User: What chemical problem does this site on the Aspergillus DJ-1/PfpI domain-containing protein pose for a 72-residue minibinder?

Target: MSATEISHCQLRIGVLMVGVNQLLDIAPVDLLGMLSKDYLSLAGLPTSIQDHGLNVEIQYISDTGGFHGTTAGAALRVTHLLESPHCAPGKLDILLLPGSDTFTPTENVLKFVQGHSAGQGTTILAICTGTFTGAHAGIFDGKIATGPRAFYKELRQQFPLVKWVDRRWASDGNVWRSAFLD

Starting binder: MTEKQKLFRKAGDLFAEIVQYFQDNPDEPKSKAYKGILEMLAFLLAVLFQFDPNVTVEYDPKENRITVRRHN

Co-folded model of the target and the binder:
């Protein structure tokens, strides 16, 4: 490819914010952000790497607008509501489920997660206690999944249809779970 | 390969290049900052390469090192 060709592949990432989110569990979106040309330039990586940069769109999605609280005193600006057509099934490539203080999300949150899981176009990443959001939505039912070790007894008890395994991460179809930040 | 699968492979290739740069330049300040999160980087690489069965992503916790292997 010539040096004048520009990649216009758009990677579309949603972060689902519920309750008071664990700020550290959102970090994977910052790492995926390194795929963008602007981020690569800001980070000062070599031009040969910057030339491969992608368009990356990151949405911070909640059931309410304004700012969404996280641990450690930070609040994140909500960019899209759950009902926005811009984050409907088919409009995201990756949906991150970070952990929070909410173990039983609202019905609207669960429907949002269910819709993305059923669409097969969205890769869903559950981090730490974000596993409860996914499990309540039923997206792990009948599938291999892992969860935070501190909650294994609770997860097995509440979600017996899930094949819980003790791994650092696990995947089954379009659903991925990481124990990294447990 | 679908358009989504091509996008993920392209993203995976780029991310692997970034990770390799960090591992090859351990004394740079940015490389030091990411050293503590290499397992999360390995996880994200595995996600991005999910549609390419010829790629294996390994994280060695003893060496704190990521290896991306391409087979066939």
């Amino acid at each position: 490819m010539s040096a004048t060709e520009i990649s216009h592949c758009q990677l579309r990432i949603g972060v689902l914010m519920v309750g008071v989110n664990q700020l550290l569990d959102i970090a994977p979106v910052d790492l995926l952000g390194m795929l963008s040309k602007d981020y690569l330039s800001l980070a000062g990586l070599p031009t040969s790497i910057q030339d491969h940069g992608l368009n990356v769109e990151i949405q911070y999605i909640s059931d309410t607008g304004g700012f969404h609280g996280t641990t450690a005193g930070a609040a994140l600006r909500v960019t899209h509501l759950l009902e926005s057509p811009h984050c409907a099934p088919g409009k995201l490539d990756i949906l991150l489920l970070p952990g929070s203080d909410t173990f039983t999300p609202t019905e609207n949150v669960l429907k949002f997660v269910q819709g993305h899981s059923a669409g097969q176009g969205t890769t869903i990443l559950a981090i730490c206690t974000g596993t409860f959001t996914g499990a309540h939505a039923g997206i792990f039912d009948g599938k291999i999944a892992t969860g935070p070790r501190a909650f294994y007894k609770e997860l097995r008890q509440q979600f017996p249809l899930v094949k819980w395994v003790d791994r650092r991460w696990a995947s089954d179809g379009n659903v991925w779970r990481s124990a990294f930040l447990d | 390969m679908t358009e989504k699968q091509k996008l993920f492979r392209k993203a995976g290739d780029l991310f692997a290049e970034i990770v390799q740069y960090f591992q090859d330049n351990p004394d740079e300040p940015k490389s030091k900052a990411y050293k503590g999160i290499l397992e999360m980087l390995a996880f994200l690489l595995a996600v991005l390469f999910q549609f390419d069965p010829n790629v294996t992503v390994e994280y060695d916790p003893k060496e704190n090192r990521i290896t991306v292997r391409r087979h066939n």

Advisor: The binder must cover a broad, oily surface of leucines and aromatic rings while accommodating the polar and charged groups among them. All structures here, and all verdicts on binding, are computed rather than measured.

User: In round one, the binder's loop residue Gln50 hydrogen-bonds to target Thr123 and touches Trp176. Does Gln50Pro hurt binding?

Advisor: No, predicted binding is essentially unchanged. Proline keeps the tryptophan contact without the hydrogen bond, suggesting that bond is dispensable. The starting design remains the running best.

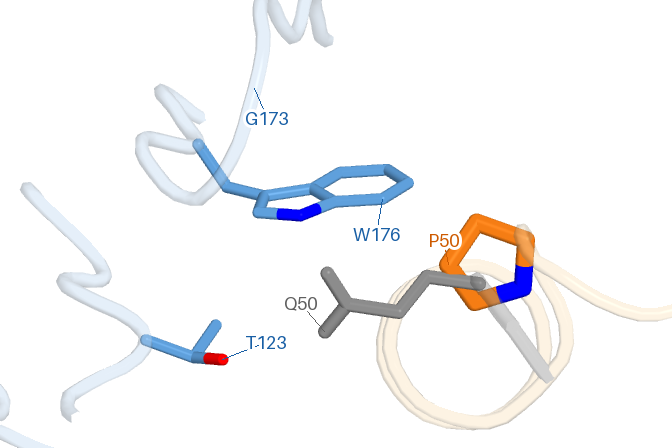
Gln50Pro near target Thr123 and Trp176, with the old side chain gray, the new one orange and target residues blue. Dashes in these pictures mark polar contacts in a single prediction; the discussion ignores those that don't recur across predictions.

User: Phe8, in the binder's first helix, rests against target Asp93, Ile94 and Thr123. Does the Phe8Leu variant lose affinity?

Advisor: No, modelled affinity is preserved. Leucine only grazes the target, but binder Lys4 gains a salt bridge to target Asp93, which may compensate. Phe8 stays.

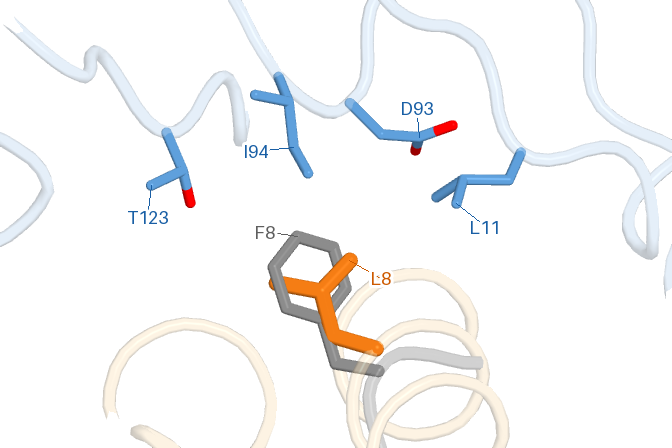
Phe8Leu beside target Leu11, Asp93, Ile94 and Thr123.

User: Ala46, in the binder's third helix, touches target Trp169 and Trp176. If Ala46Asn were the only difference from the running best, would binding remain the same?

Advisor: Yes, it is expected to stay about level. Asparagine meets both rings, and its amide apparently adds little. The replacement is not kept.

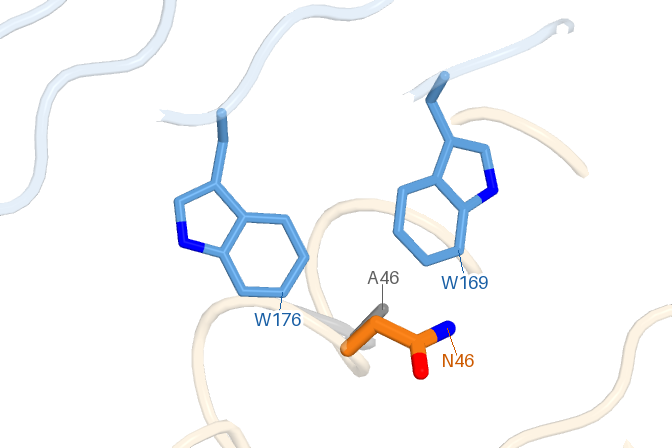
Ala46Asn beside target Trp169 and Trp176.

User: Consider Ala11Ile, where the first-helix alanine touches target Leu35. Does it raise, lower or preserve binding?

Advisor: It lowers predicted binding, so alanine stays. Isoleucine reaches target Leu11, Leu35 and Leu54, but binder Leu7 and Leu14 each lose a leucine contact. The branched side chain may crowd its neighbours.

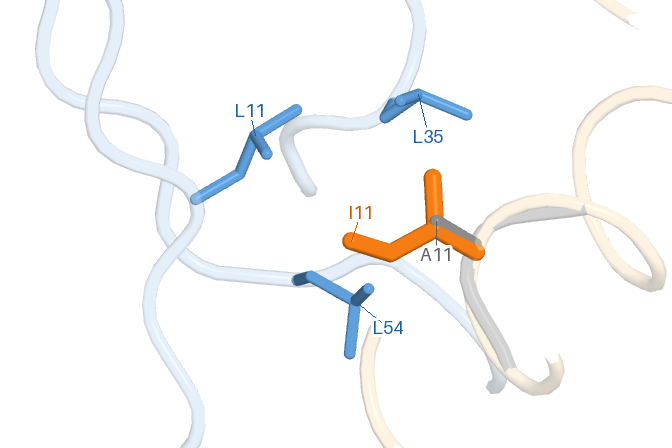
Ala11Ile among target Leu11, Leu35 and Leu54.

User: Binder Leu41, in the third helix, lies against target Leu31. Does Leu41Met hurt binding?

Advisor: No, it is predicted to help greatly, and this becomes the running best. Methionine only brushes target Leu31 and Met34, so contacts do not explain the gain. An unbranched chain may simply fit more easily.

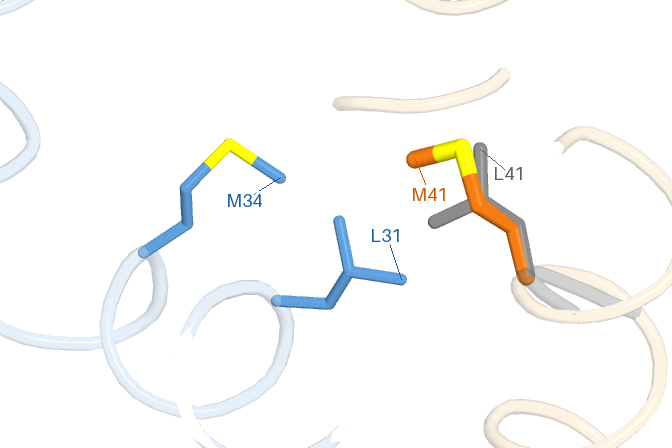
Leu41Met near target Leu31 and Met34.

User: The next binder residue, Ala42, touches target Trp169. Does the Ala42Asn variant lose affinity?

Advisor: Yes, computed affinity falls sharply, and alanine is retained. Asparagine makes only glancing contact with that ring. A larger, polar group may be costly to fit here without a hydrogen-bond partner.

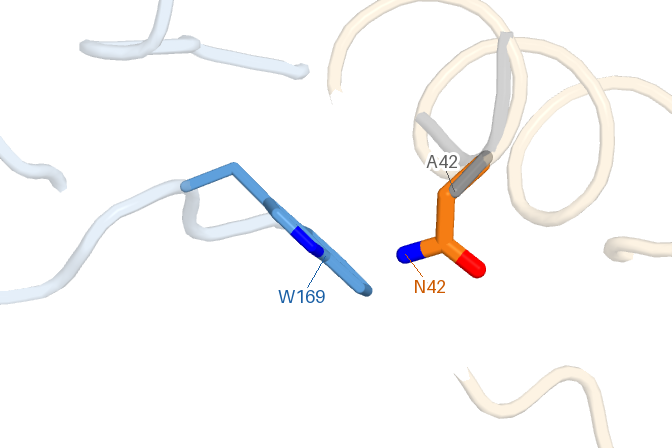
Ala42Asn beside target Trp169.

User: Met40, on the same binder helix, contacts target Pro28, Leu31 and Phe180. With Met40Asp as the only change, would binding remain the same?

Advisor: No, it is predicted to increase, and Asp40 joins Met41 in the running best. Aspartate touches target Phe180 and Leu181 and forms a salt bridge with Arg168. Pairing with that positive charge plausibly outweighs the lost oily contacts.

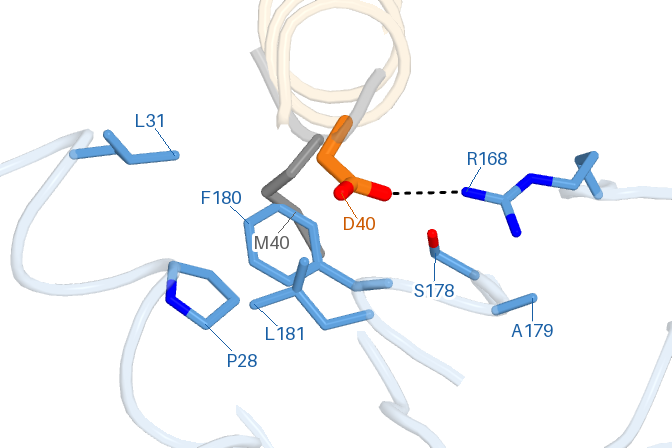
Met40Asp with target Pro28, Leu31, Arg168, Phe180 and Leu181.

User: Consider Phe15Leu, Lys30Ile, Ile37Tyr and Ile66Val together. In the binder, first-helix Phe15 touches target Leu31 and Leu35, second-helix Lys30 touches target Ala43, and loop residue Ile37 touches target Leu31 and Leu181. Ile66, on the second strand, has no lasting target contact. Does the set raise, lower or preserve binding?

Advisor: It raises modelled binding, and all four are carried forward. Leu15 keeps target Leu35, Ile30 skims target Ala43, Tyr37 keeps target Leu31, and Val66 stays out of contact. Binder Lys4 also gains hydrogen bonds to the target's Thr123 and Asp93 backbone. No single replacement can be credited.

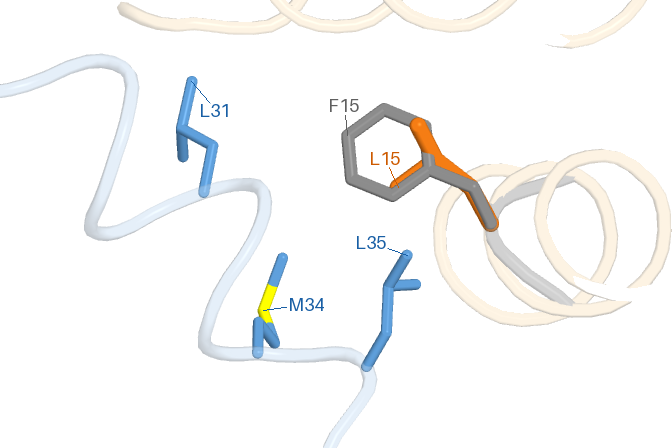
Phe15Leu beside target Leu31, Met34 and Leu35.

User: Binder Phe8 now sits against target Leu11, Asp93, Ile94 and Thr123. Does Phe8Tyr hurt binding?

Advisor: No, the prediction hardly moves, and Phe8 remains. Tyrosine hydrogen-bonds to the target's Thr123 and Asp93 backbone while binder Lys4 loses those same bonds, so this looks like an even trade.

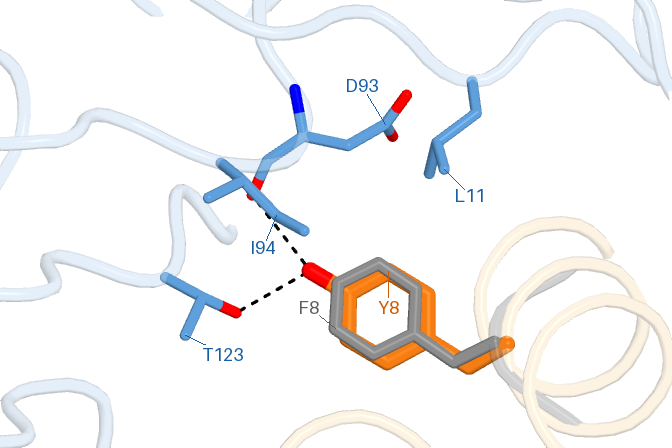
Phe8Tyr with target Leu11, Asp93, Ile94 and Thr123.

User: In the running best, binder Asp40 touches target Phe180, though its salt bridge no longer appears. Does the Asp40Phe variant lose affinity?

Advisor: No, predicted affinity holds. The ring contacts target Pro28, Leu31, Ile127, Ser178 and Phe180. Broad aromatic packing and a negative charge near an arginine may be comparable solutions. Asp40 stays.

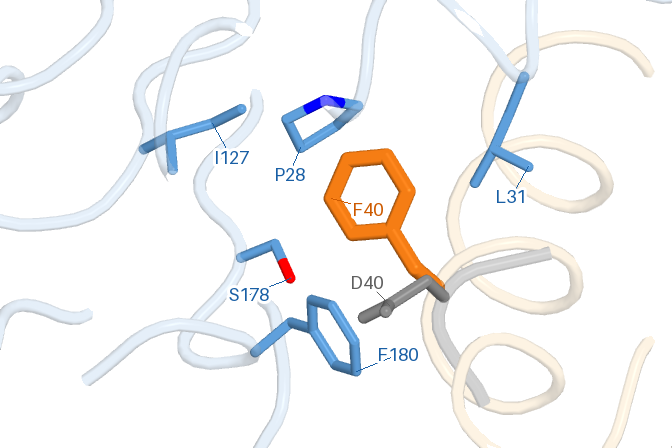
Asp40Phe among target Pro28, Leu31, Ile127, Ser178 and Phe180.

User: Binder Met41 now leans on target Leu31. If Met41Glu were the only difference, would binding remain the same?

Advisor: Yes, computed binding is about equal, and methionine stays. Glutamate also touches Leu31. Both are flexible and, unlike leucine, unbranched at the gamma carbon, so shape may matter more here than oiliness.

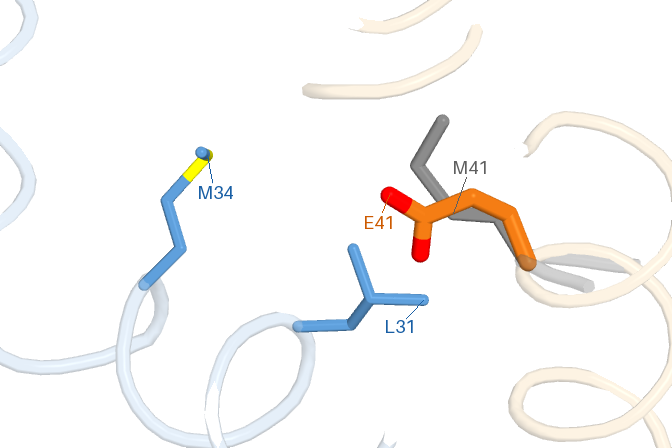
Met41Glu near target Leu31 and Met34.

User: Consider Gln50Trp, where the binder's glutamine still bonds to target Thr123 and touches Trp176. Does it raise, lower or preserve binding?

Advisor: It preserves binding in the model and is not adopted. Tryptophan meets target Gly173 and Trp176 but gives up the hydrogen bond. Taken with the proline round, this suggests a tolerant position.

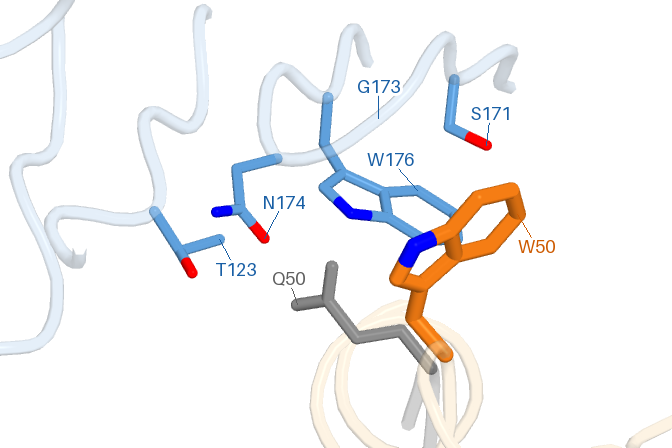
Gln50Trp near target Thr123, Gly173 and Trp176.

User: Leu14, in the binder's first helix, nestles among target Leu35, Leu40, His52 and Gly53. Does Leu14Arg hurt binding?

Advisor: Yes, it weakens predicted binding, so leucine stays. Arginine retains only His52, and binder Leu15 loses target Leu35. A charged group probably suits this oily patch poorly.

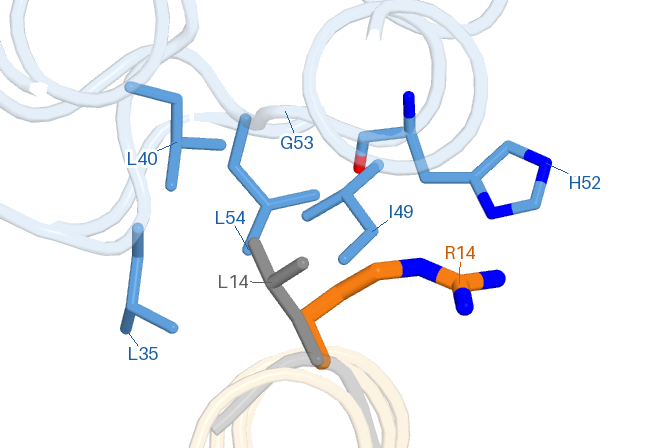
Leu14Arg among target Leu35, Leu40, His52 and Gly53.

User: Binder Ile30 only just reaches target Ala43. Does the Ile30Leu variant lose affinity?

Advisor: No, affinity is expected to be preserved. Leucine settles against target Ala43 and Leu45, but extra packing here seems to count for little. Ile30 remains.

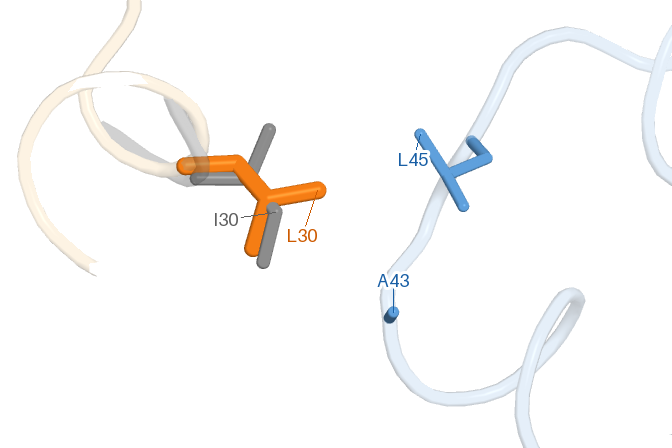
Ile30Leu beside target Ala43 and Leu45.

User: Binder Leu7, in the first helix, touches target Leu11, while binder Ala11 grazes target Leu35 and Leu54. Binder Tyr37 touches target Leu31, and third-helix Glu39 forms a salt bridge with target Arg168. If Leu7Thr, Ala11Phe, Tyr37Glu and Glu39Asp were the only differences, would binding remain the same?

Advisor: No, predicted binding drops steeply, and none is kept. The variant cannot be placed reliably on the target, so its contacts are unknown. Crowding at binder position 11 would fit the isoleucine result, but any of the four could contribute.

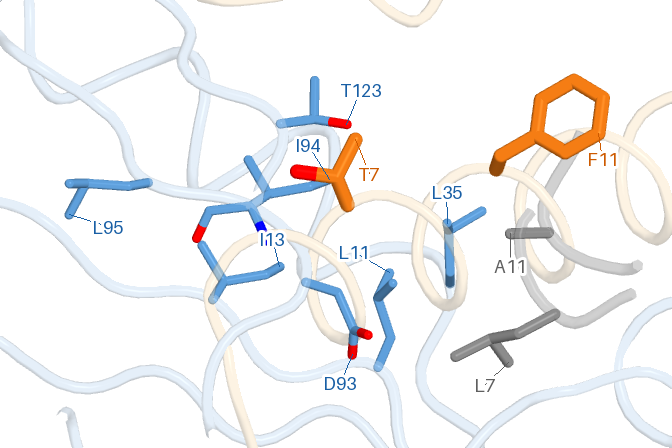
Leu7Thr and Ala11Phe laid onto the earlier design's pose, near target Leu11, Leu35 and Ile94.

User: Which design comes out best overall?

Advisor: The one carrying Phe15Leu, Lys30Ile, Ile37Tyr, Met40Asp, Leu41Met and Ile66Val. It is predicted to bind far better than the start, with a confidently modelled interface.

Its sequence: MTEKQKLFRKAGDLLAEIVQYFQDNPDEPISKAYKGYLEDMAFLLAVLFQFDPNVTVEYDPKENRVTVRRHN

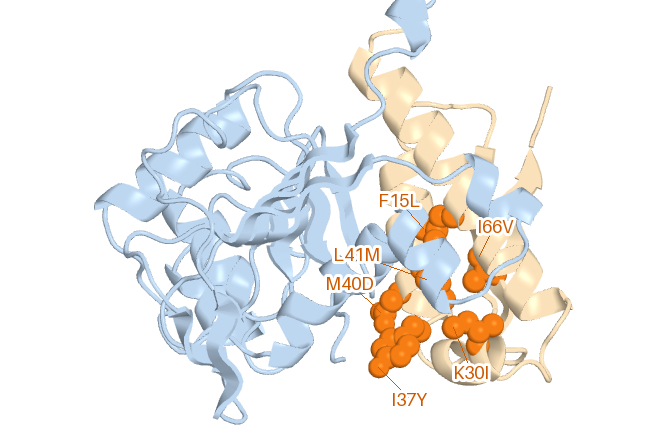
The final complex, with the target pale blue, the binder pale orange and side chains that differ from the start as orange spheres.

User: What does this target want from a binder?

Advisor: The predictions favor a largely hydrophobic face. On the binder's first helix, Leu7, Phe8, Leu14, Leu15, Ile18 and Tyr21 cover the target's leucine-rich surface. On the third, Phe43, Leu44 and Val47 cover target Leu31, Leu125, Trp169, Trp176 and Phe180. Binder Lys4, Glu17 and Tyr34 add hydrogen bonds, and Glu39 pairs with target Arg168, though most of these positions are not tested individually.

The predictions also favor a flexible methionine or glutamate at binder position 41, aspartate or phenylalanine at 40, and small alanines at 11 and 42. Positions 8, 30, 46 and 50 tolerate the single replacements tried. They argue against bulk at 11, a larger polar group at 42 and a positive charge at 14, and they show that added contacts alone need not improve a design.